Mutations in a minibinder against a Pseudoalteromonas TonB C-terminal domain

The starting design is a 73-residue minibinder that lays its first strand along a strand of its target, a TonB C-terminal domain-containing protein from Pseudoalteromonas. Its second strand, two helices and a long loop cover the surface around that pairing. Every structure and every effect on binding described here comes from computation, with nothing measured by experiment.

Target sequence: MKTYFSLSIAAFALLAGCSQLPNTSTSNSTDALDLRDNKNAAEQLWTLKHATKPIYPKAALIAKQTGCARFVITIDNQGNTIDIRFVESFPEGLFVDVSRESLKSWQWQASTSNSESQAIIRTVQLDYFMKEAVNIDAAKAFCTI

Starting binder: QEEEEGEEETFYYATSAQLPNGKALVWLAPIPLTKKQIESDDETIEYEAEQKEIEGDPWDLADELFEELEEQQ

Predicted structure:
């Protein structure tokens, strides 16, 4: 009878326990008040304090395109913009990346009616206008809400 | 001289975000592009914009904003 007991299993247990990947924090904002359907309430709780300008895409300038992009964001209890989620845009895709980049910088101030700094989920829209846009009628139909 | 000045084209743009109480935050700029810049592979152009707050819907007011900007040229 060959009896050789292993001491090898301990190495696998150590590898299974060393991951940063399963502990990646998801900012799910479960304590945020969902105000996606109540823009007026969202606006009474948080006032935009700072934003960087969204950059007009060069291709859109040359093609004389106007439009918009819509997102859902979370404003955390410190006034940071987090969890930026794309909703829809017109023309499709053209203004999305430039809008997301600007939104990353947006900082909010709790209004006086928001003394508890209640975190919220809200919609935002960024609009892109240029003189003599060739698609203005379609853009107005989509982007005016 | 009408045909000689085709080397630079100025685009008038605004980008906006809604604010409370029917206001909007607007970034407004003339963006001059040379023919070289139009023809380059660069995807973005550096420019400066005026940040201002307006009352009303920018979709209704954009022509007015651009008229004012043009008169500052």
């Amino acid at each position: 009878m060959k009896t050789y007991f292993s001491l090898s299993i301990a190495a696998f247990a150590l590898l299974a326990g060393c991951s940063q990947l399963p502990n990646t924090s998801t900012s799910n904002s479960t304590d945020a008040l969902d105000l996606r359907d109540n823009k007026n309430a969202a606006e009474q709780l948080w006032t935009l304090k700072h934003a960087t300008k969204p950059i007009y895409p060069k291709a859109a300038l040359i093609a004389k395109q106007t439009g918009c992009a819509r997102f859902v964001i979370t404003i955390d209890n410190q006034g940071n913009t987090i969890d930026i989620r794309f909703v829809e845009s017109f023309p499709e895709g053209l203004f999305v990346d430039v809008s997301r980049e600007s939104l990353k910088s947006w900082q909010w101030q709790a209004s006086t009616s928001n003394s508890e700094s209640q975190a919220i989920i809200r919609t935002v829209q960024l609009d892109y206008f240029m003189k003599e846009a060739v698609n203005i009628d379609a853009a107005k139909a989509f982007c005016t809400i | 001289q009408e045909e000689e000045e085709g080397e630079e084209e100025t685009f008038y743009y605004a980008t906006s975000a809604q604010l409370p109480n029917g206001k909007a935050l607007v970034w407004l700029a003339p963006i001059p592009l040379t023919k070289k810049q139009i023809e380059s592979d660069d995807e973005t152009i550096e420019y400066e914009a005026e940040q201002k707050e307006i009352e009303g819907d920018p979709w209704d007011l954009a022509d007015e904003l651009f008229e004012e900007l043009e008169e500052q040229q």

Binder Tyr12, Ala14 and Ser16 form backbone hydrogen bonds with target Lys131, Phe129 and Asp127, respectively. The binder's second helix covers target Phe129 and sets Trp59 against target Ile136, Ala139, Lys140 and Cys143. Elsewhere, binder Trp27 and Tyr47 lie along the target loop around Lys53, while the binder's first helix and long loop gather around target Lys58.

The first variant, Thr44Lys, is predicted to be advantageous and becomes the incumbent, the design that later mutations build on and are compared with. Thr44, in the binder's long loop, only grazes target Lys58, and the lysine has no lasting partner. Binder Thr15 gains contact with target Tyr56 and binder Trp59 with target Thr144, while the loop gives up some hydrogen bonding to target Lys58. Any benefit appears to be indirect.

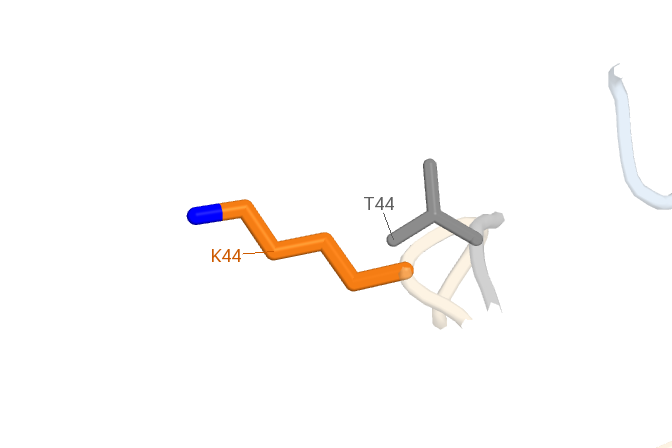
Thr44Lys, with the old side chain gray and the new one orange; target residues, blue in close-ups, are too distant to be drawn here. Throughout, dashed lines are the polar contacts of just the one model drawn; the text counts only contacts that most of the models share.

Glu43Lys, next door, is predicted to be damaging. Binder Glu43 hydrogen-bonds to the backbone of target Lys58, which the new lysine hardly reaches. Losing that bond and placing a positive charge near a target lysine are both plausible costs, and the incumbent keeps its glutamate.

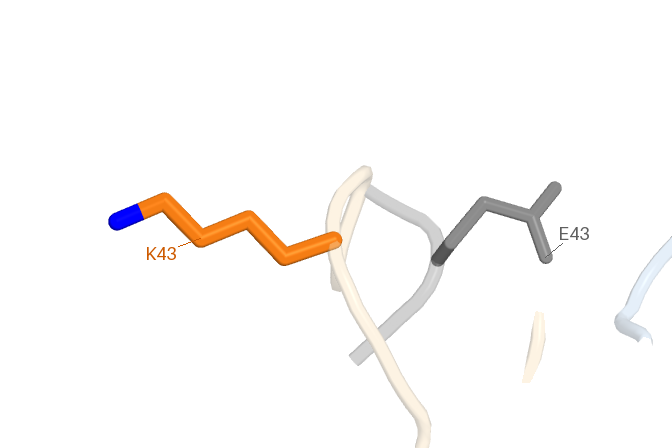
Glu43Lys, with the old binder overlaid on the new pose and no target residue near enough to draw.

The prediction for Ser16Thr/Leu25Phe is also that it is damaging. On the binder's first strand, Thr16 keeps the backbone bond to target Asp127, adds another hydrogen bond to it and touches target Phe129. On the second strand, Phe25 rests against target Leu48, which leucine only brushed. These local gains may be outweighed by losses elsewhere, including the hydrogen bond from binder Gln18 to target Lys39. Neither mutation is kept.

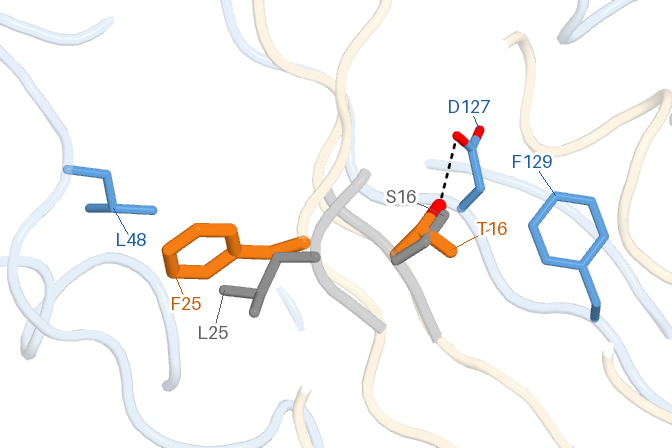
Ser16Thr/Leu25Phe, with target Leu48, Asp127 and Phe129.

Ser16Ala/Trp59Tyr is predicted to be advantageous, and both mutations enter the incumbent. Binder Ala16 preserves the strand pairing with target Asp127, which needs only the backbone. On the second helix, Tyr59 stays against target Phe129, Ile136, Lys140 and Cys143, but covers less surface than tryptophan and loses its hydrogen bond to target Asp127. Smaller side chains may fit more easily around that aspartate, though the contacts show no clear gain and neither mutation can be credited alone.

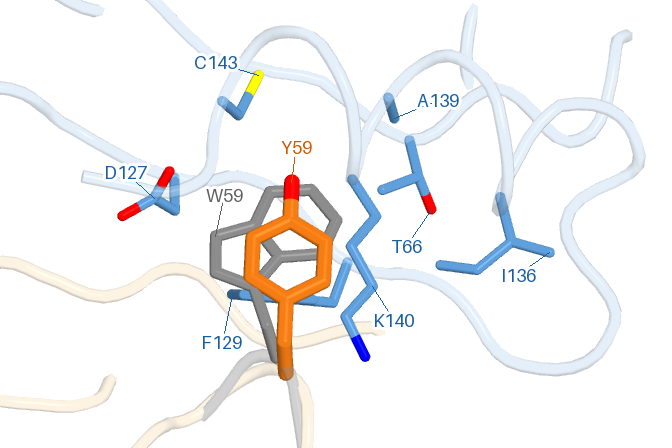
Trp59Tyr, with target Thr66, Asp127, Phe129, Ile136, Ala139, Lys140 and Cys143.

At the same two positions, Ala16Tyr/Tyr59Val is predicted to be damaging. Binder Tyr16 lies against target Asp127 and Phe129 and adds a hydrogen bond to the aspartate. Binder Val59 reaches only target Phe129, leaving Ile136, Lys140 and Cys143 behind. Valine is probably too short to bridge the target's strand and helix as an aromatic ring does, although bulk at binder position 16 could also contribute.

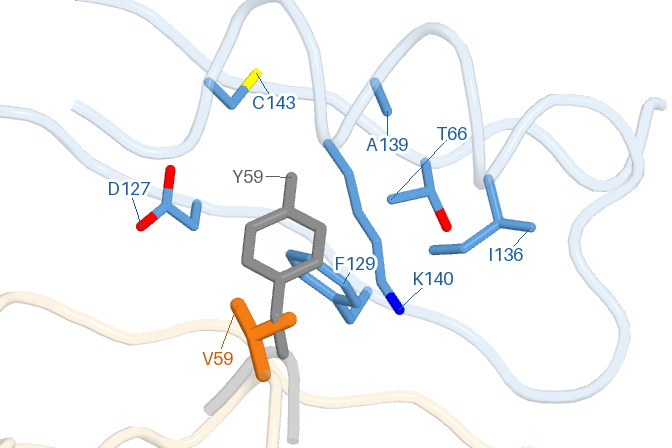
Tyr59Val, with target residues including Phe129, Ile136, Lys140 and Cys143.

Ile31Tyr is predicted to be a damaging change to the binder's second strand. Isoleucine makes a hydrophobic contact with target Leu61, whereas tyrosine finds no stable partner. The hydrogen bonds from binder Gln37 to target Lys58 and from binder Tyr47 to target Tyr56 also disappear, suggesting that the larger ring shifts how this side of the binder sits.

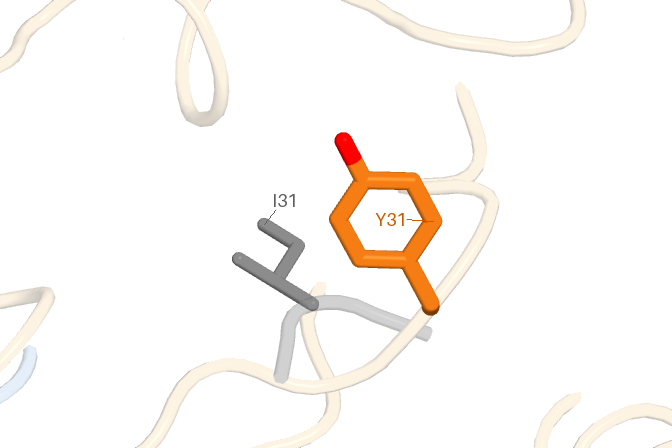
Ile31Tyr, with the old binder overlaid on the new pose and no target residue within drawing range.

Ile38Leu, in the first helix, is predicted to be severely damaging. Either side chain meets target Ile62, although binder Phe11 loses its own contact with that residue in the variant. The site may be sensitive to where the side chain branches, but the contacts do not explain so large a penalty.

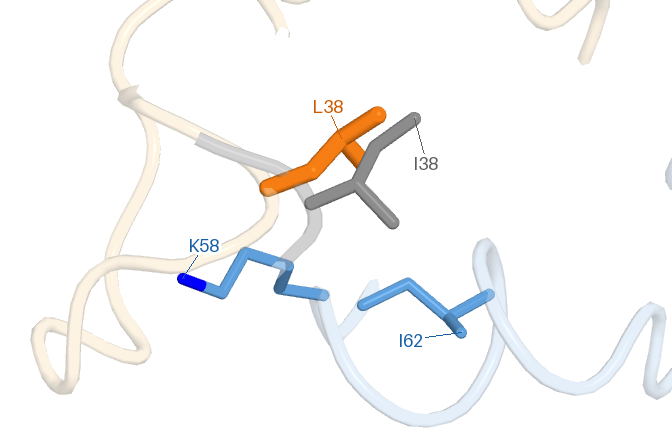
Ile38Leu, with target Lys58 and Ile62.

Thr15Val/Ile38Leu is predicted to be damaging too, though less so than Ile38Leu alone. Binder Val15 sits against target Pro54 and Tyr128 just as the similarly shaped threonine does, and binder Leu38 again meets target Ile62. The comparison suggests that valine offsets part of the leucine's cost, perhaps because it suits those largely nonpolar neighbours. The incumbent retains Thr15 and Ile38.

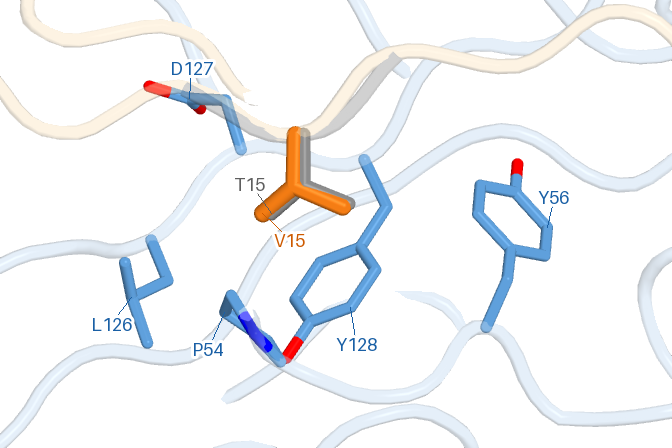
Thr15Val, with target Pro54, Tyr56, Leu126, Asp127 and Tyr128.

For Gln37His, also in the first helix, the predicted effect is strongly damaging. Both residues hydrogen-bond to target Lys58 through their backbone, and binder Ile38 and Ser40 even gain bonds to that lysine. Nothing in these contacts accounts for the preference for glutamine, a reminder that added hydrogen bonds need not mean a better design.

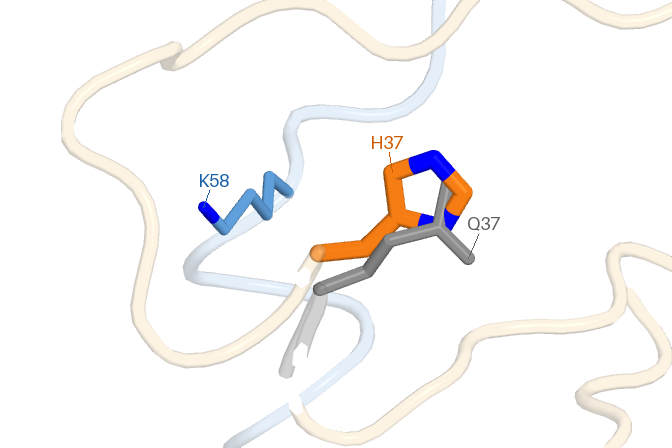
Gln37His, with target Lys58.

Ala16Ser/Pro20Glu is predicted to be damaging. On the binder's first strand, the restored Ser16 keeps the backbone bond to target Asp127, and Glu20 takes over proline's contact with target Glu43. Bringing two acidic side chains together may be unfavourable, as may losing proline's rigidity, but the serine's share cannot be separated out.

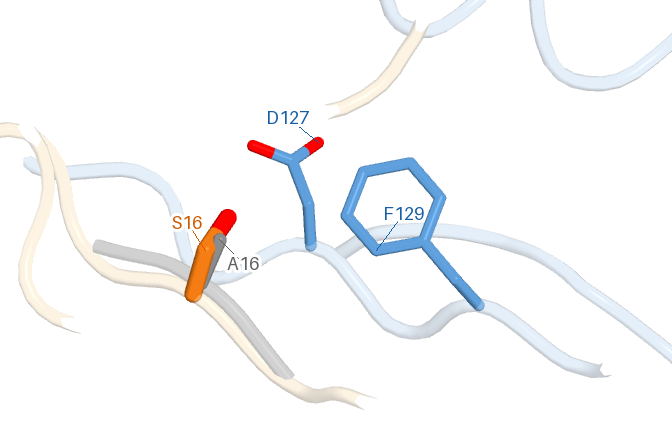
Ala16Ser, with target Asp127 and Phe129.

Phe11Ser/Glu43Lys is predicted to be highly damaging. Binder Phe11 spans a hydrophobic patch of target Leu61, Ile62 and Met130, while the small, polar serine only skims Met130. Binder Lys43 again forfeits the hydrogen bond to the backbone of target Lys58. Because Glu43Lys alone costs less on an earlier incumbent, removing the ring probably adds to the harm, even though binder Leu33 now touches part of the patch.

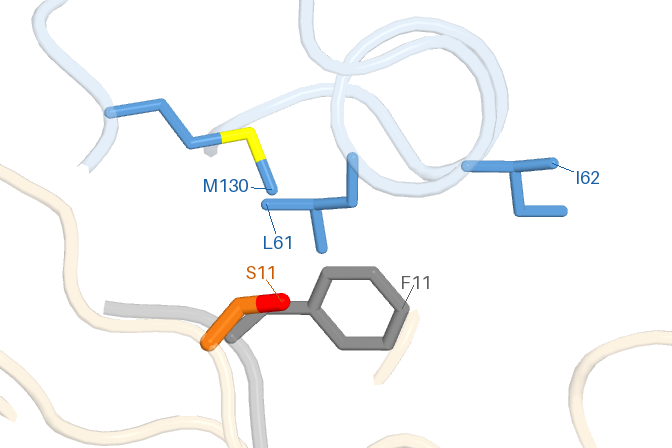
Phe11Ser, with target Leu61, Ile62 and Met130.

In the long loop, Tyr47Glu is likewise predicted to be very damaging. Binder Tyr47 lies against target Lys53, bonds to it through its own backbone and also hydrogen-bonds to the backbone of target Tyr56. Glutamate holds none of these contacts, despite a charge that could complement the lysine. Binder Gln37 and Ser40 also lose their bonds to target Lys58, so the tyrosine seems to anchor the wider region.

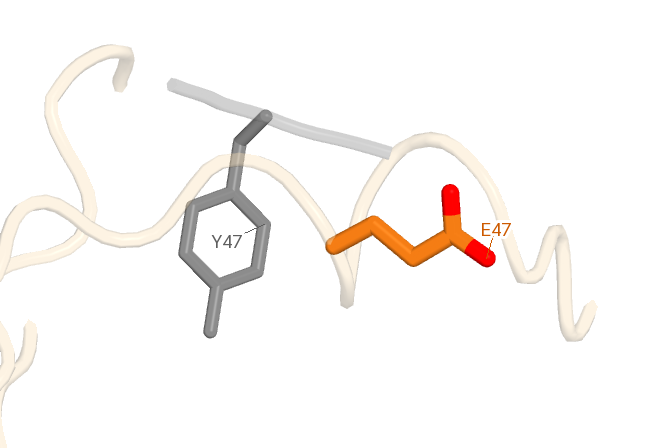
Tyr47Glu, with the old binder overlaid on the new pose and no target residue close enough to show.

Tyr13Val is predicted to be advantageous and is carried into the incumbent. On the first strand, valine keeps the contact with target Tyr56 and adds target Met130. Binder Ala14, Tyr47 and Ala49 pick up target Phe129, Ile55 and Lys53, respectively, although binder Phe11 lets go of target Ile62 and Met130. A compact, branched residue well suited to strands may allow the surfaces to settle closer together.

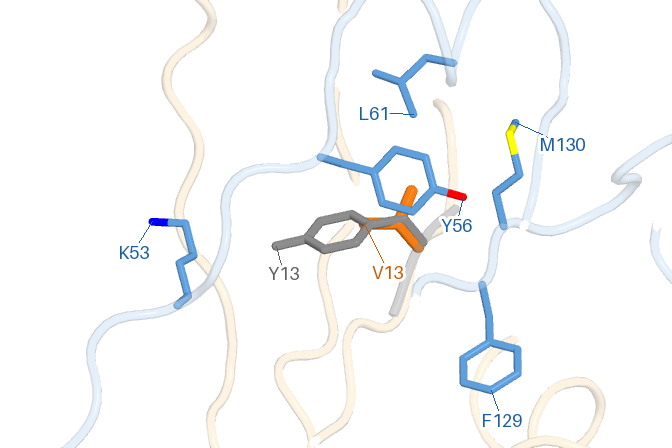
Tyr13Val, with target Lys53, Tyr56, Leu61, Phe129 and Met130.

Phe66Asp, on the second helix, comes out as damaging in the prediction. The phenylalanine covers target Phe129, Met130 and Lys131, whereas aspartate touches only the lysine. An opposite charge apparently cannot make up for the lost hydrophobic cover.

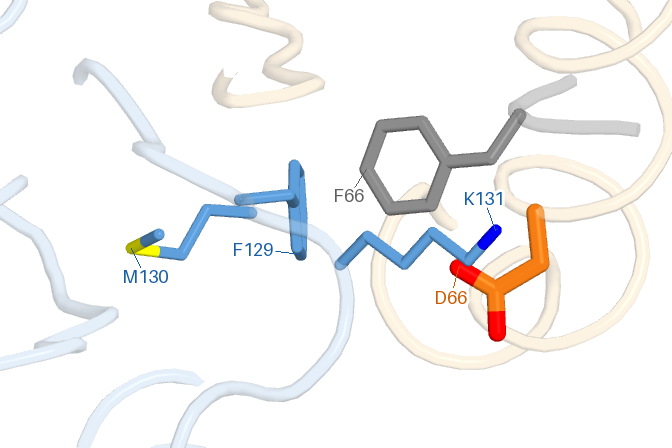
Phe66Asp, with target Phe129, Met130 and Lys131.

Ala14Gly/Leu33Ile is predicted to be tolerated, about level with the incumbent, which stays in place. Binder Gly14 keeps the backbone bond to target Phe129 but loses alanine's side-chain contact with it. Binder position 33 goes from glancing contact with target Lys58 and Leu61 to none that persists. New contacts, such as binder Leu28 against target Phe129, may compensate.

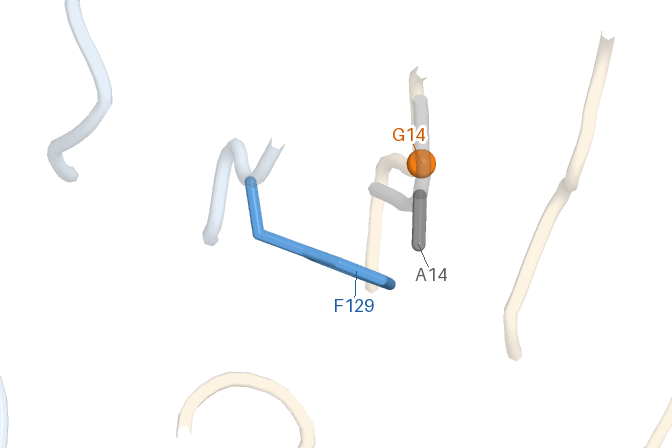
Ala14Gly, with target Phe129.

Ala14Met/Trp27Tyr is also predicted to be tolerated, with essentially no change, and is not adopted. Binder Met14 maintains both the backbone bond and the side-chain contact with target Phe129. Binder Tyr27 still lies along target Thr52, Lys53 and Pro54, and trades packing against target Ala51 for a hydrogen bond to its backbone. Either aromatic ring seems able to cover this loop.

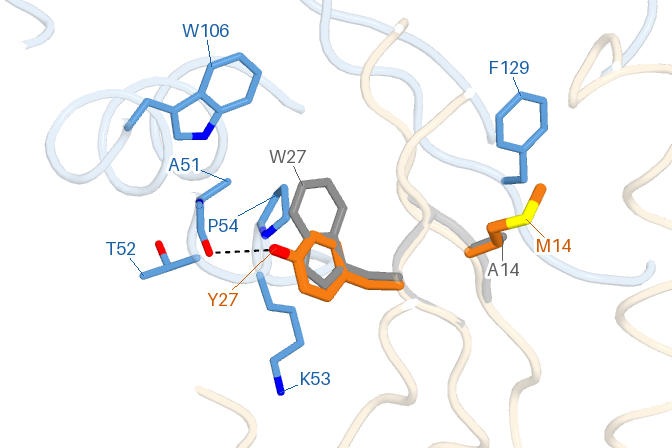
Ala14Met/Trp27Tyr, with target Ala51, Thr52, Lys53, Pro54, Trp106 and Phe129.

The best design overall carries Tyr13Val/Ser16Ala/Thr44Lys/Trp59Tyr. It is predicted to be far better than the starting design, and its interface is modelled with confidence.

Final binder: QEEEEGEEETFYVATAAQLPNGKALVWLAPIPLTKKQIESDDEKIEYEAEQKEIEGDPYDLADELFEELEEQQ

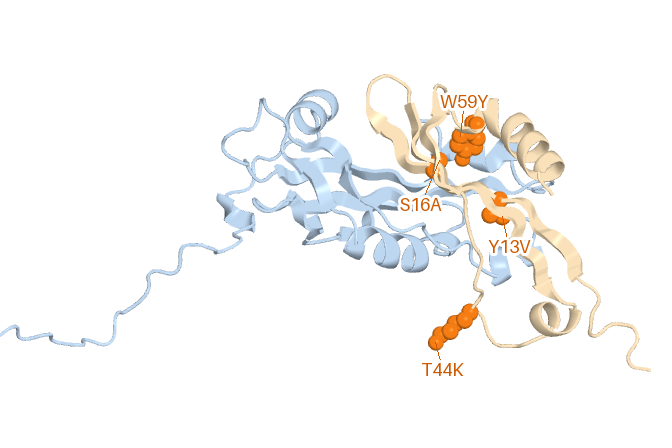
The whole final complex, with the target pale blue, the binder pale orange and the side chains that differ from the start as orange spheres.

Against this target, the predictions favour a binder strand whose backbone pairs with target Asp127, Phe129 and Lys131, flanked by well-fitted hydrophobic side chains. On that binder strand they favour phenylalanine at 11 and compact valine at 13. Binder position 14 accepts glycine or methionine in the pairs tried, and alanine at 16 does best in combination with tyrosine at 59. Aromatic residues appear to suit binder positions 59 and 66, around target Phe129, and binder positions 27 and 47, along the target's Lys53 loop.

Near target Lys58, Leu61 and Ile62, the predictions favour keeping binder Ile31, Gln37, Ile38 and Glu43, with lysine at 44, and even a conservative swap here can be costly. The changes to avoid in the binder are a positive charge at 43, a bulky ring at 31, small polar or acidic replacements for the rings at 11, 47 and 66, and possibly a short side chain at 59 or an acid at 20. Preserving shape and nonpolar cover appears to matter more than offering the target's lysines a new opposite charge.